# Reshaping a nanobody against a winged helix-turn-helix protein

The nanobody covers a patch formed by helices and neighbouring loops on a winged helix-turn-helix domain-containing protein from an unclassified Nocardioides. The surface mixes basic, aromatic and small polar side chains.

Target: MIEVQDVRLDPDGRRAWRGEEEITFSRKEFDLVHALIARAGDIVTREELMRDVWHASFWTSSKTIDVHLGWVRRKLGDDSRRPHLISTIRGKGLRFETR

Starting nanobody: QVKLQESGGGLVQPGGSLRLSCASSVPISRFNVLGWYRQAPGKQRELVAGIDSDDDTHYADSVKGRFTISRDDAKNTVFLQMNSLTTEDTAVYYCNAIQDRGSSFYEYWGQGTQVTVSS

This is the structural model for those sequences.
């Protein structure tokens, strides 16, 4: 179980919560959140995300990552309570924020 | 030259159903993400549903359980099945496709099809 702020993730059960509410992620959405929250506070590069979430043998650009990130942010409710759970670090990557 | 053409819109009563189609002039297998967006008068365009190359799907909360996105690669077509329609679903619906090119991408939009739900 990984917990950062009020987000909890169970990698073995593939389950996630925001506060009391369970969040149902698609496979790619879950894998994206997992890759970021497992390294919360650190920058995860877009190159690492392409390798780890979209497979090393299949090239995916920044735009596909950004679309899935937008889907994740909507499910996490990023515009109402926690506007800064996942930050874009210009020129470097994404970071799951610790506070 | 990529072209996306929506069809299947129209006037329908509340509780009714419509099936939207988006035909592509190129194989849809070349796109990384396909989606449906809608825009009601005076509102911002919003995501309705998306589907990626692995058939992972995403739905807006307002349509979850009522709408289904699907794709038919043999027909180069993306579909949106819309059930249990309400007046809040009245909008122009747009097909969208994204093709990644390494550090850049192309984004394509259809011209839209009107859906009107009215009693």
């Amino acid at each position: 179980m990984i917990e950062v702020q009020d987000v909890r993730l169970d990698p073995d059960g593939r389950r996630a919560w925001r506060g009391e509410e369970e969040i149902t992620f698609s496979r790619k959405e879950f894998d994206l959140v997992h890759a970021l929250i497992a390294r919360a506070g650190d920058i995860v590069t877009r190159e690492e995300l392409m390798r780890d979430v979209w497979h090393a043998s299949f090239w995916t650009s920044s735009k596909t990552i950004d679309v899935h990130l937008g889907w994740v942010r909507r499910k996490l409710g990023d515009d109402s309570r926690r506007p800064h759970l996942i930050s874009t670090i210009r020129g470097k990557g994404l970071r799951f924020e610790t506070r | 030259q990529v072209k996306l053409q929506e069809s299947g819109g129209g006037l329908v009563q509340p509780g009714g159903s419509l099936r939207l189609s988006c035909a592509s002039s190129v194989p849809i297998s070349r796109f990384n993400v396909l989606g449906w967006y809608r825009q009601a008068p005076g509102k911002q365009r919003e995501l309705v549903a998306g589907i990626d190359s692995d058939d992972d799907t995403h739905y807006a909360d307002s349509v979850k359980g009522r709408f289904t996105i699907s794709r038919d690669d043999a027909k180069n077509t993306v579909f949106l099945q819309m059930n249990s329609l309400t007046t809040e679903d009245t909008a122009v619906y747009y097909c969208n496709a994204i093709q990644d090119r390494g550090s850049s991408f192309y984004e394509y939009w259809g011209q839209g099809t009107q859906v009107t739900v009215s009693s």

All structures and binding effects here are computed, not measured. Numbering is sequential along each chain, with no antibody scheme. Every swap is in the binder, and each design is built on and compared with the best so far, called the reference.

## 1. D56Q + I98Y + D100H

In CDR2, D56 hydrogen-bonds to the backbone of target K28. In CDR3, I98 rests against target K63, and D100 hydrogen-bonds to target S61 and T64.

Predicted affinity falls sharply, and no reliable pose emerges. Removing two acids beside a lysine-rich surface may be costly.

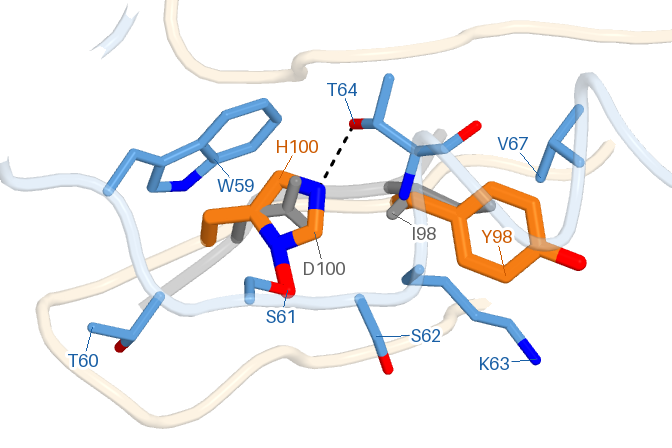
D100H and I98Y near target S61, K63 and T64, with old side chains gray, new ones orange and target residues blue. In every panel, a dashed line is a polar contact in that particular model; a bond that most other predictions lack is treated as absent in the text.

## 2. N32T + D52T + D100E

N32 in CDR1 grazes target T64, D52 in CDR2 hydrogen-bonds to target H68, and D100 holds target S61 and T64.

Computed binding goes far down, leaving the pose uncertain. Threonine may not reproduce the aspartate's bond to H68, though no swap is isolated.

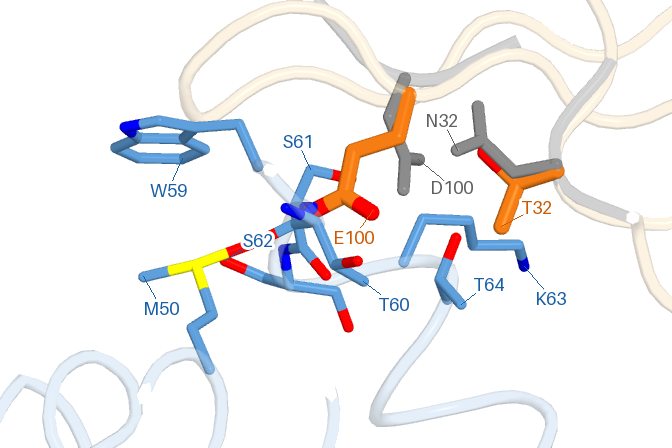
D100E and N32T, overlaid on the reference pose, near target S61 and T64.

## 3. N32K + H58R + D100L + G102S

Framing CDR2, H58 hydrogen-bonds to target E29 and lies against target W71 and K75. G102 skims the target's W59–S62 loop, while N32 and D100 sit by target T64.

The result is a steep fall in predicted affinity, without a dependable pose. The added positive charge probably suits this basic patch poorly.

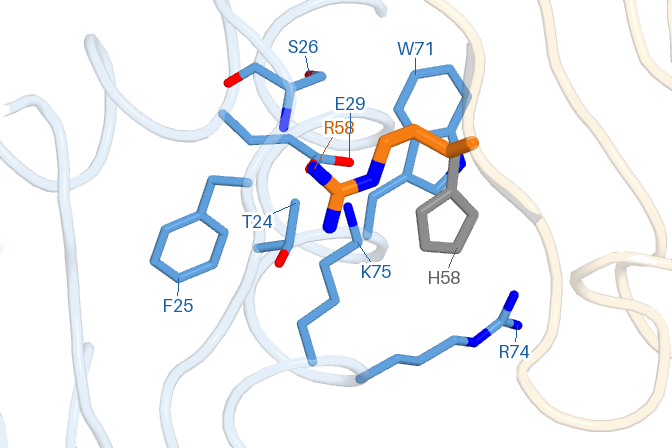
H58R, overlaid on the reference pose, near target E29, W71 and K75.

## 4. N32D + G50T + D100G + G102W

G50 in CDR2 brushes target W71. N32 and G102 make only glancing contacts, whereas D100 bonds to target S61 and T64.

Computed binding goes down and the pose is unresolved. Glycine cannot make D100's side-chain bonds, which may contribute.

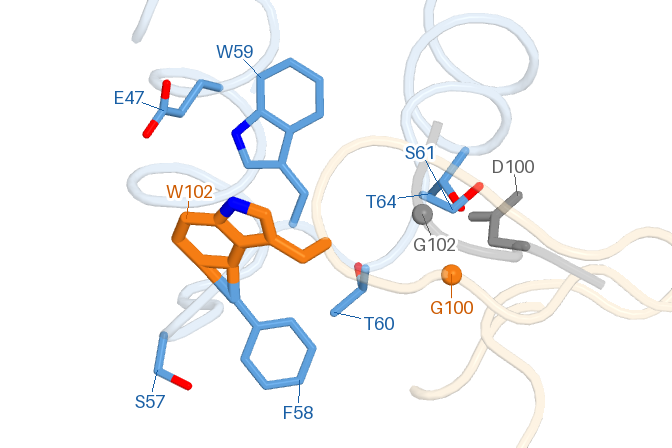
D100G and G102W near target W59, S61 and T64.

## 5. D54R

D54 in CDR2 forms a salt bridge with target K28.

This swap alone makes predicted affinity fall heavily. No trustworthy pose remains, but the likely cause is that attraction to the lysine becomes repulsion.

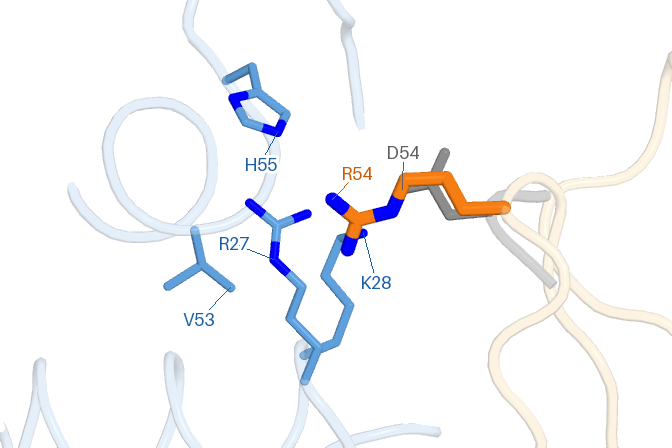
D54R, overlaid on the reference pose, near target R27 and K28.

## 6. D52F + D56G + F105H

D52 bonds to target H68 and D56 to the backbone of target K28. F105 in CDR3 leans on target K63.

Computed binding goes down a long way, with no settled pose. Phenylalanine cannot keep D52's hydrogen bond, one of several possible causes.

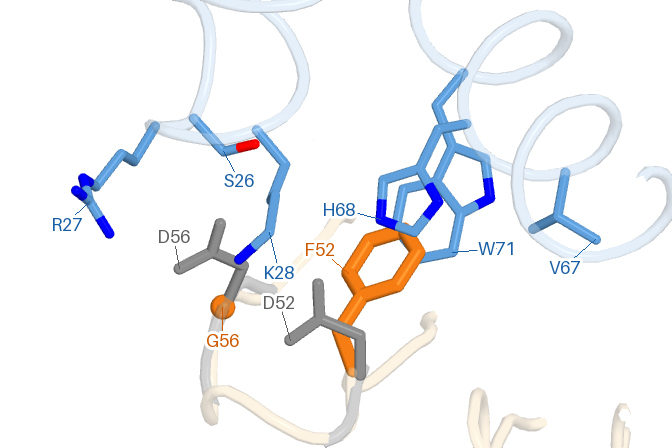
D52F and D56G, overlaid on the reference pose, near target K28, H68 and W71.

## 7. N32D + Q99R + D100E

Q99 in CDR3 has no lasting target contact. N32 grazes target T64, and D100 bonds to it and to target S61.

Predicted affinity falls. Without a credible pose, contacts cannot say which swap is responsible.

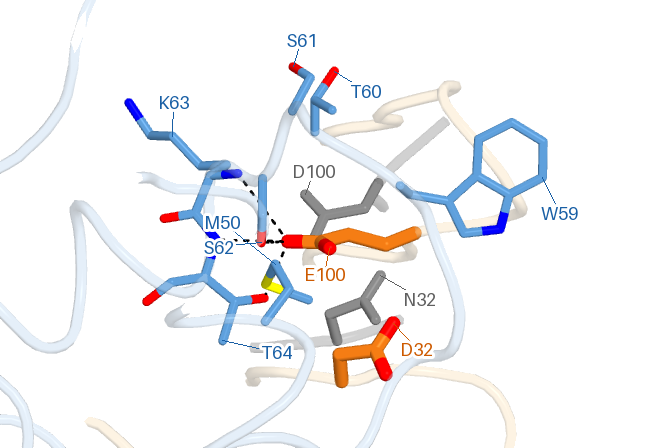
D100E and N32D near target S61 and T64.

## 8. D56G + H58N + G102V

D56 sits against target K28, H58 against target E29, W71 and K75, and G102 at the edge of the target's W59–S62 loop.

Predicted affinity rises greatly, and this design becomes the reference. N58 hydrogen-bonds to target E29, R74 and the W71 backbone, probably because its compact amide can both donate and accept. V102 meets target F58, while G56 gives up the K28 bond. Binder D52 gains packing on target W71, and framework L47 loses it on target R74. The swaps share the credit.

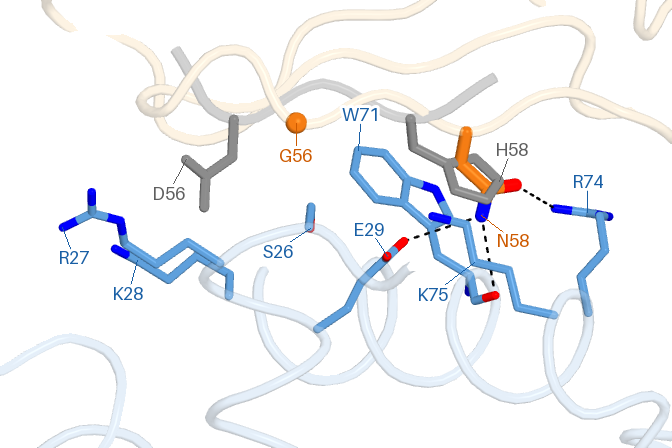
H58N and D56G near target K28, E29, W71 and R74.

## 9. G56P + N58Y + Y59Q

G56 lightly touches target S26 and W71, N58 bonds to target E29, W71 and R74, and neighbouring binder Y59 brushes R74.

Computed binding goes down steeply, and the pose becomes unreliable. Tyrosine may be too large for N58's network, and proline may strain CDR2.

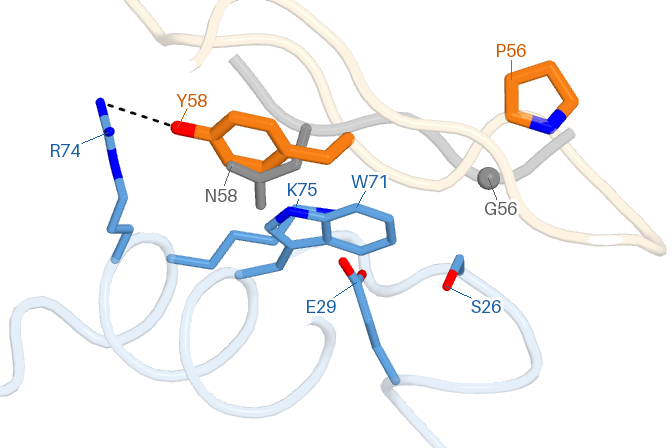
N58Y and G56P near target E29, W71 and R74.

## 10. V33I

V33 in CDR1 nestles against target V67 and W71.

Predicted affinity is essentially unchanged, so valine stays. Isoleucine touches the same hydrophobic pair, and its extra carbon seems to add little.

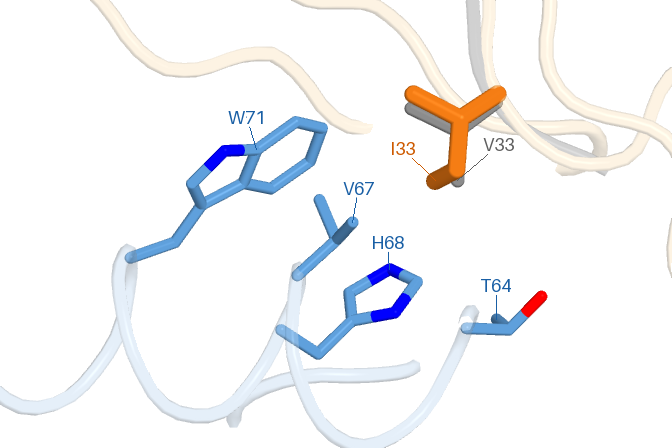
V33I near target V67 and W71.

## 11. R101N

R101 in CDR3 only grazes target S61.

Computed binding goes up, and N101 joins the reference. It makes little contact itself, but binder D100 trades a hydrogen bond to target T64 for one to the target S62 backbone, and packs against target S62 and K63. Shedding a positive charge may help CDR3 settle.

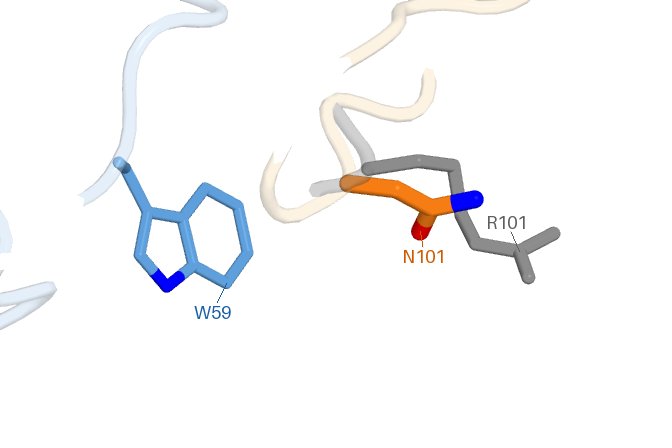
R101N near target W59.

## 12. G50P + S104T + F105I

G50 brushes target W71. In CDR3, S104 makes a backbone hydrogen bond to target S61, and F105 leans on target K63.

A large fall in predicted affinity follows. P50 packs against W71 and I105 against target S62 and K63, but T104 loses steady contact. Binder D100 lets go of S61 while bonding to target S62 and T64. The new contacts apparently cannot replace the hold on S61.

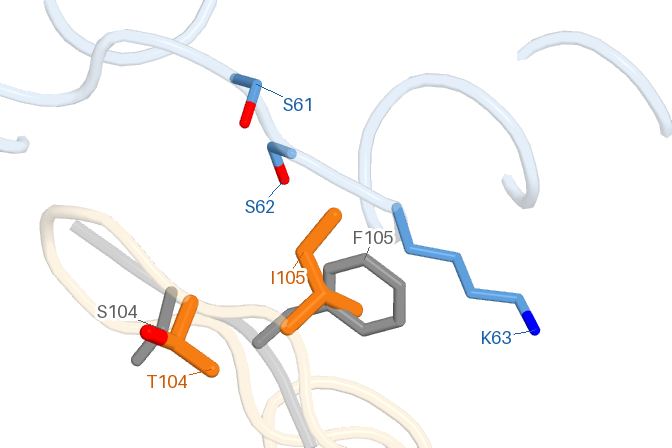
F105I and S104T near target S61, S62 and K63.

## 13. V33I

V33 still rests on target V67 and W71, now in a reference carrying N101.

This time computed binding goes down. I33 keeps both partners, but binder D100 loses contact with target W59 and S62 while regaining its bond to target T64. The larger side chain may nudge CDR3, suggesting that its effect depends on context.

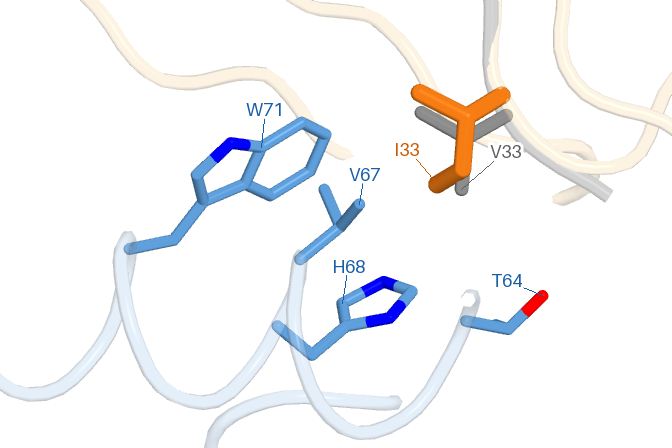
V33I near target T64, V67 and W71.

## 14. V33I + S53D + D100E + S104R

V33 touches target V67 and W71, and S53 in CDR2 has no steady partner. D100 lies along target W59 and S61–T64, while S104 bonds to S61.

Predicted affinity rises, and all four swaps enter the reference. I33 keeps its partners, D53 stays free, and R104 merely skims S61. E100 retains hydrogen bonds to S61 and the target's S62–T64 backbone, where a helix begins and an acid is typically welcome. These contacts do not explain the gain, and both V33I and D100E have appeared in losing designs.

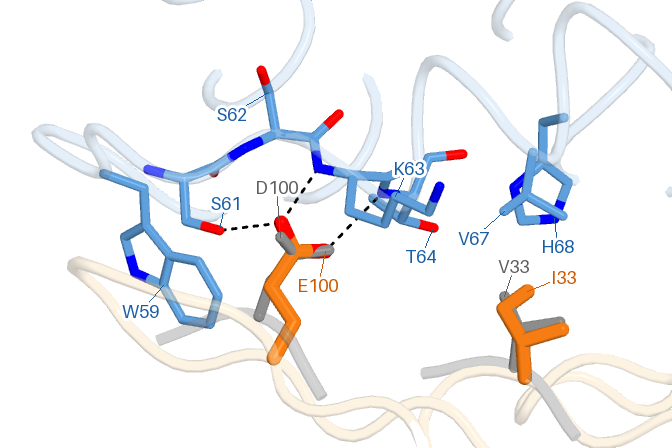
D100E and V33I near target S61–T64 and V67.

## 15. D53N + N58R + Y59D + F105Y

D53 has no steady contact, N58 bonds to target E29, W71 and R74, binder Y59 brushes R74, and F105 rests on target K63.

Computed binding goes far down, with no convincing pose. Arginine at binder position 58 may crowd the site and repel R74.

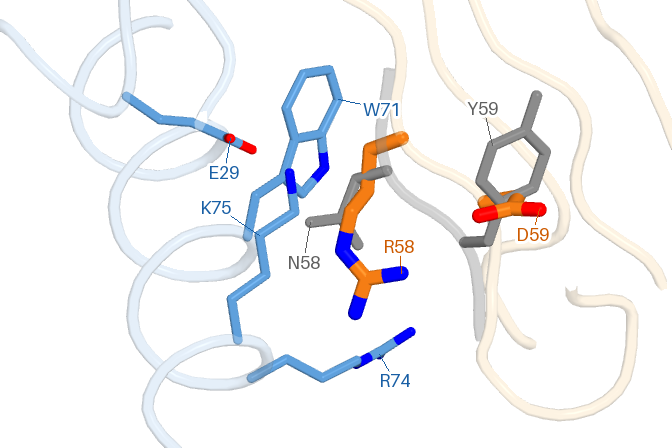
N58R and Y59D near target E29, R74 and K75.

## 16. D52L

D52 hydrogen-bonds to target H68 and packs against it and target W71.

Predicted affinity falls sharply, leaving no reliable pose. Leucine has a similar shape but no polar atoms in its side chain, so the carboxylate probably matters, consistent with the threonine and phenylalanine designs.

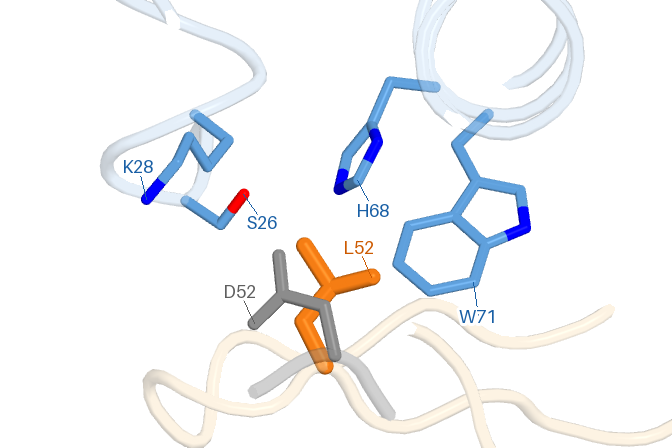
D52L, overlaid on the reference pose, near target H68 and W71.

## 17. D53S + N58L + V102H

D53 remains free, and N58 bonds to target E29, W71 and R74. V102 packs on target W59 and pairs its backbone with target T60 and S61.

Computed binding goes down markedly. S53 is also free, and H102 keeps the packing and backbone pairing. L58 touches target W71, R74 and K75 but makes no hydrogen bonds, the likeliest source of the loss.

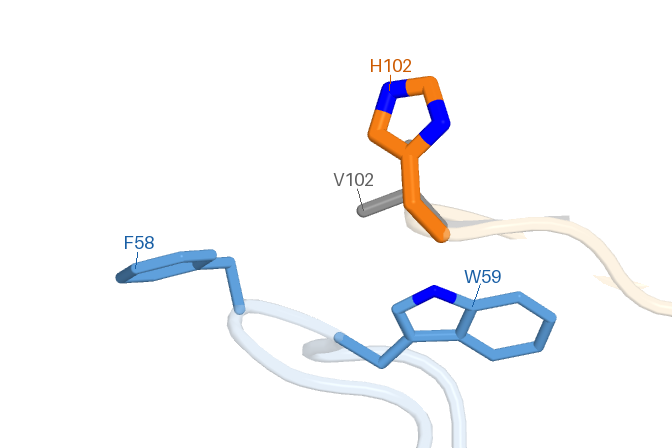
V102H near target F58 and W59.

## What this target wants

Design 14 is the best overall, with a confidently modelled interface and predicted affinity far above the start. It carries V33I + S53D + D56G + H58N + D100E + R101N + V102 in place of glycine, along with S104R.

Final nanobody: QVKLQESGGGLVQPGGSLRLSCASSVPISRFNILGWYRQAPGKQRELVAGIDDDDGTNYADSVKGRFTISRDDAKNTVFLQMNSLTTEDTAVYYCNAIQENVSRFYEYWGQGTQVTVSS

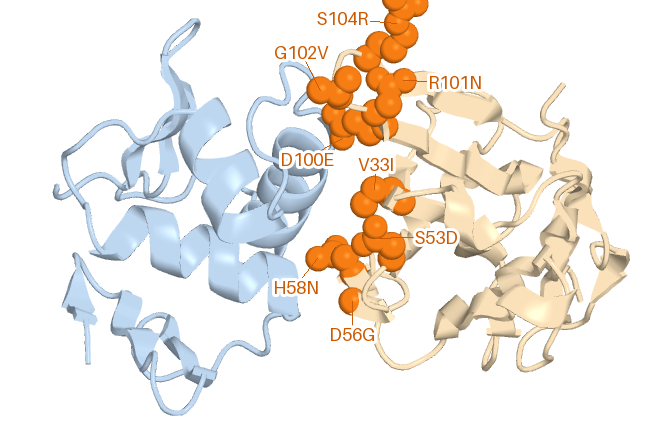
The whole final complex, target pale blue and binder pale orange, with side chains that differ from the start as orange spheres.

In CDR2, the predictions favor D52 against target H68 and D54 bridging target R27 and K28; single swaps support both. They also favor a small amide at binder position 58 for target E29, W71 and R74, although it was only tested alongside other swaps.

In CDR3, they favor an acid at 100 against target S61–T64, asparagine over arginine at 101, and backbone pairing from 102 to target T60 and S61. Hydrophobic binder residues complete the interface: valine or isoleucine at 33 on target V67 and W71, V102 on target W59, and I98 and F105 on target K63.

The predictions argue against a positive charge at binder position 54, a nonpolar residue at 52, bulky or greasy replacements for N58, and changes that loosen the hold of residue 100 on the target loop.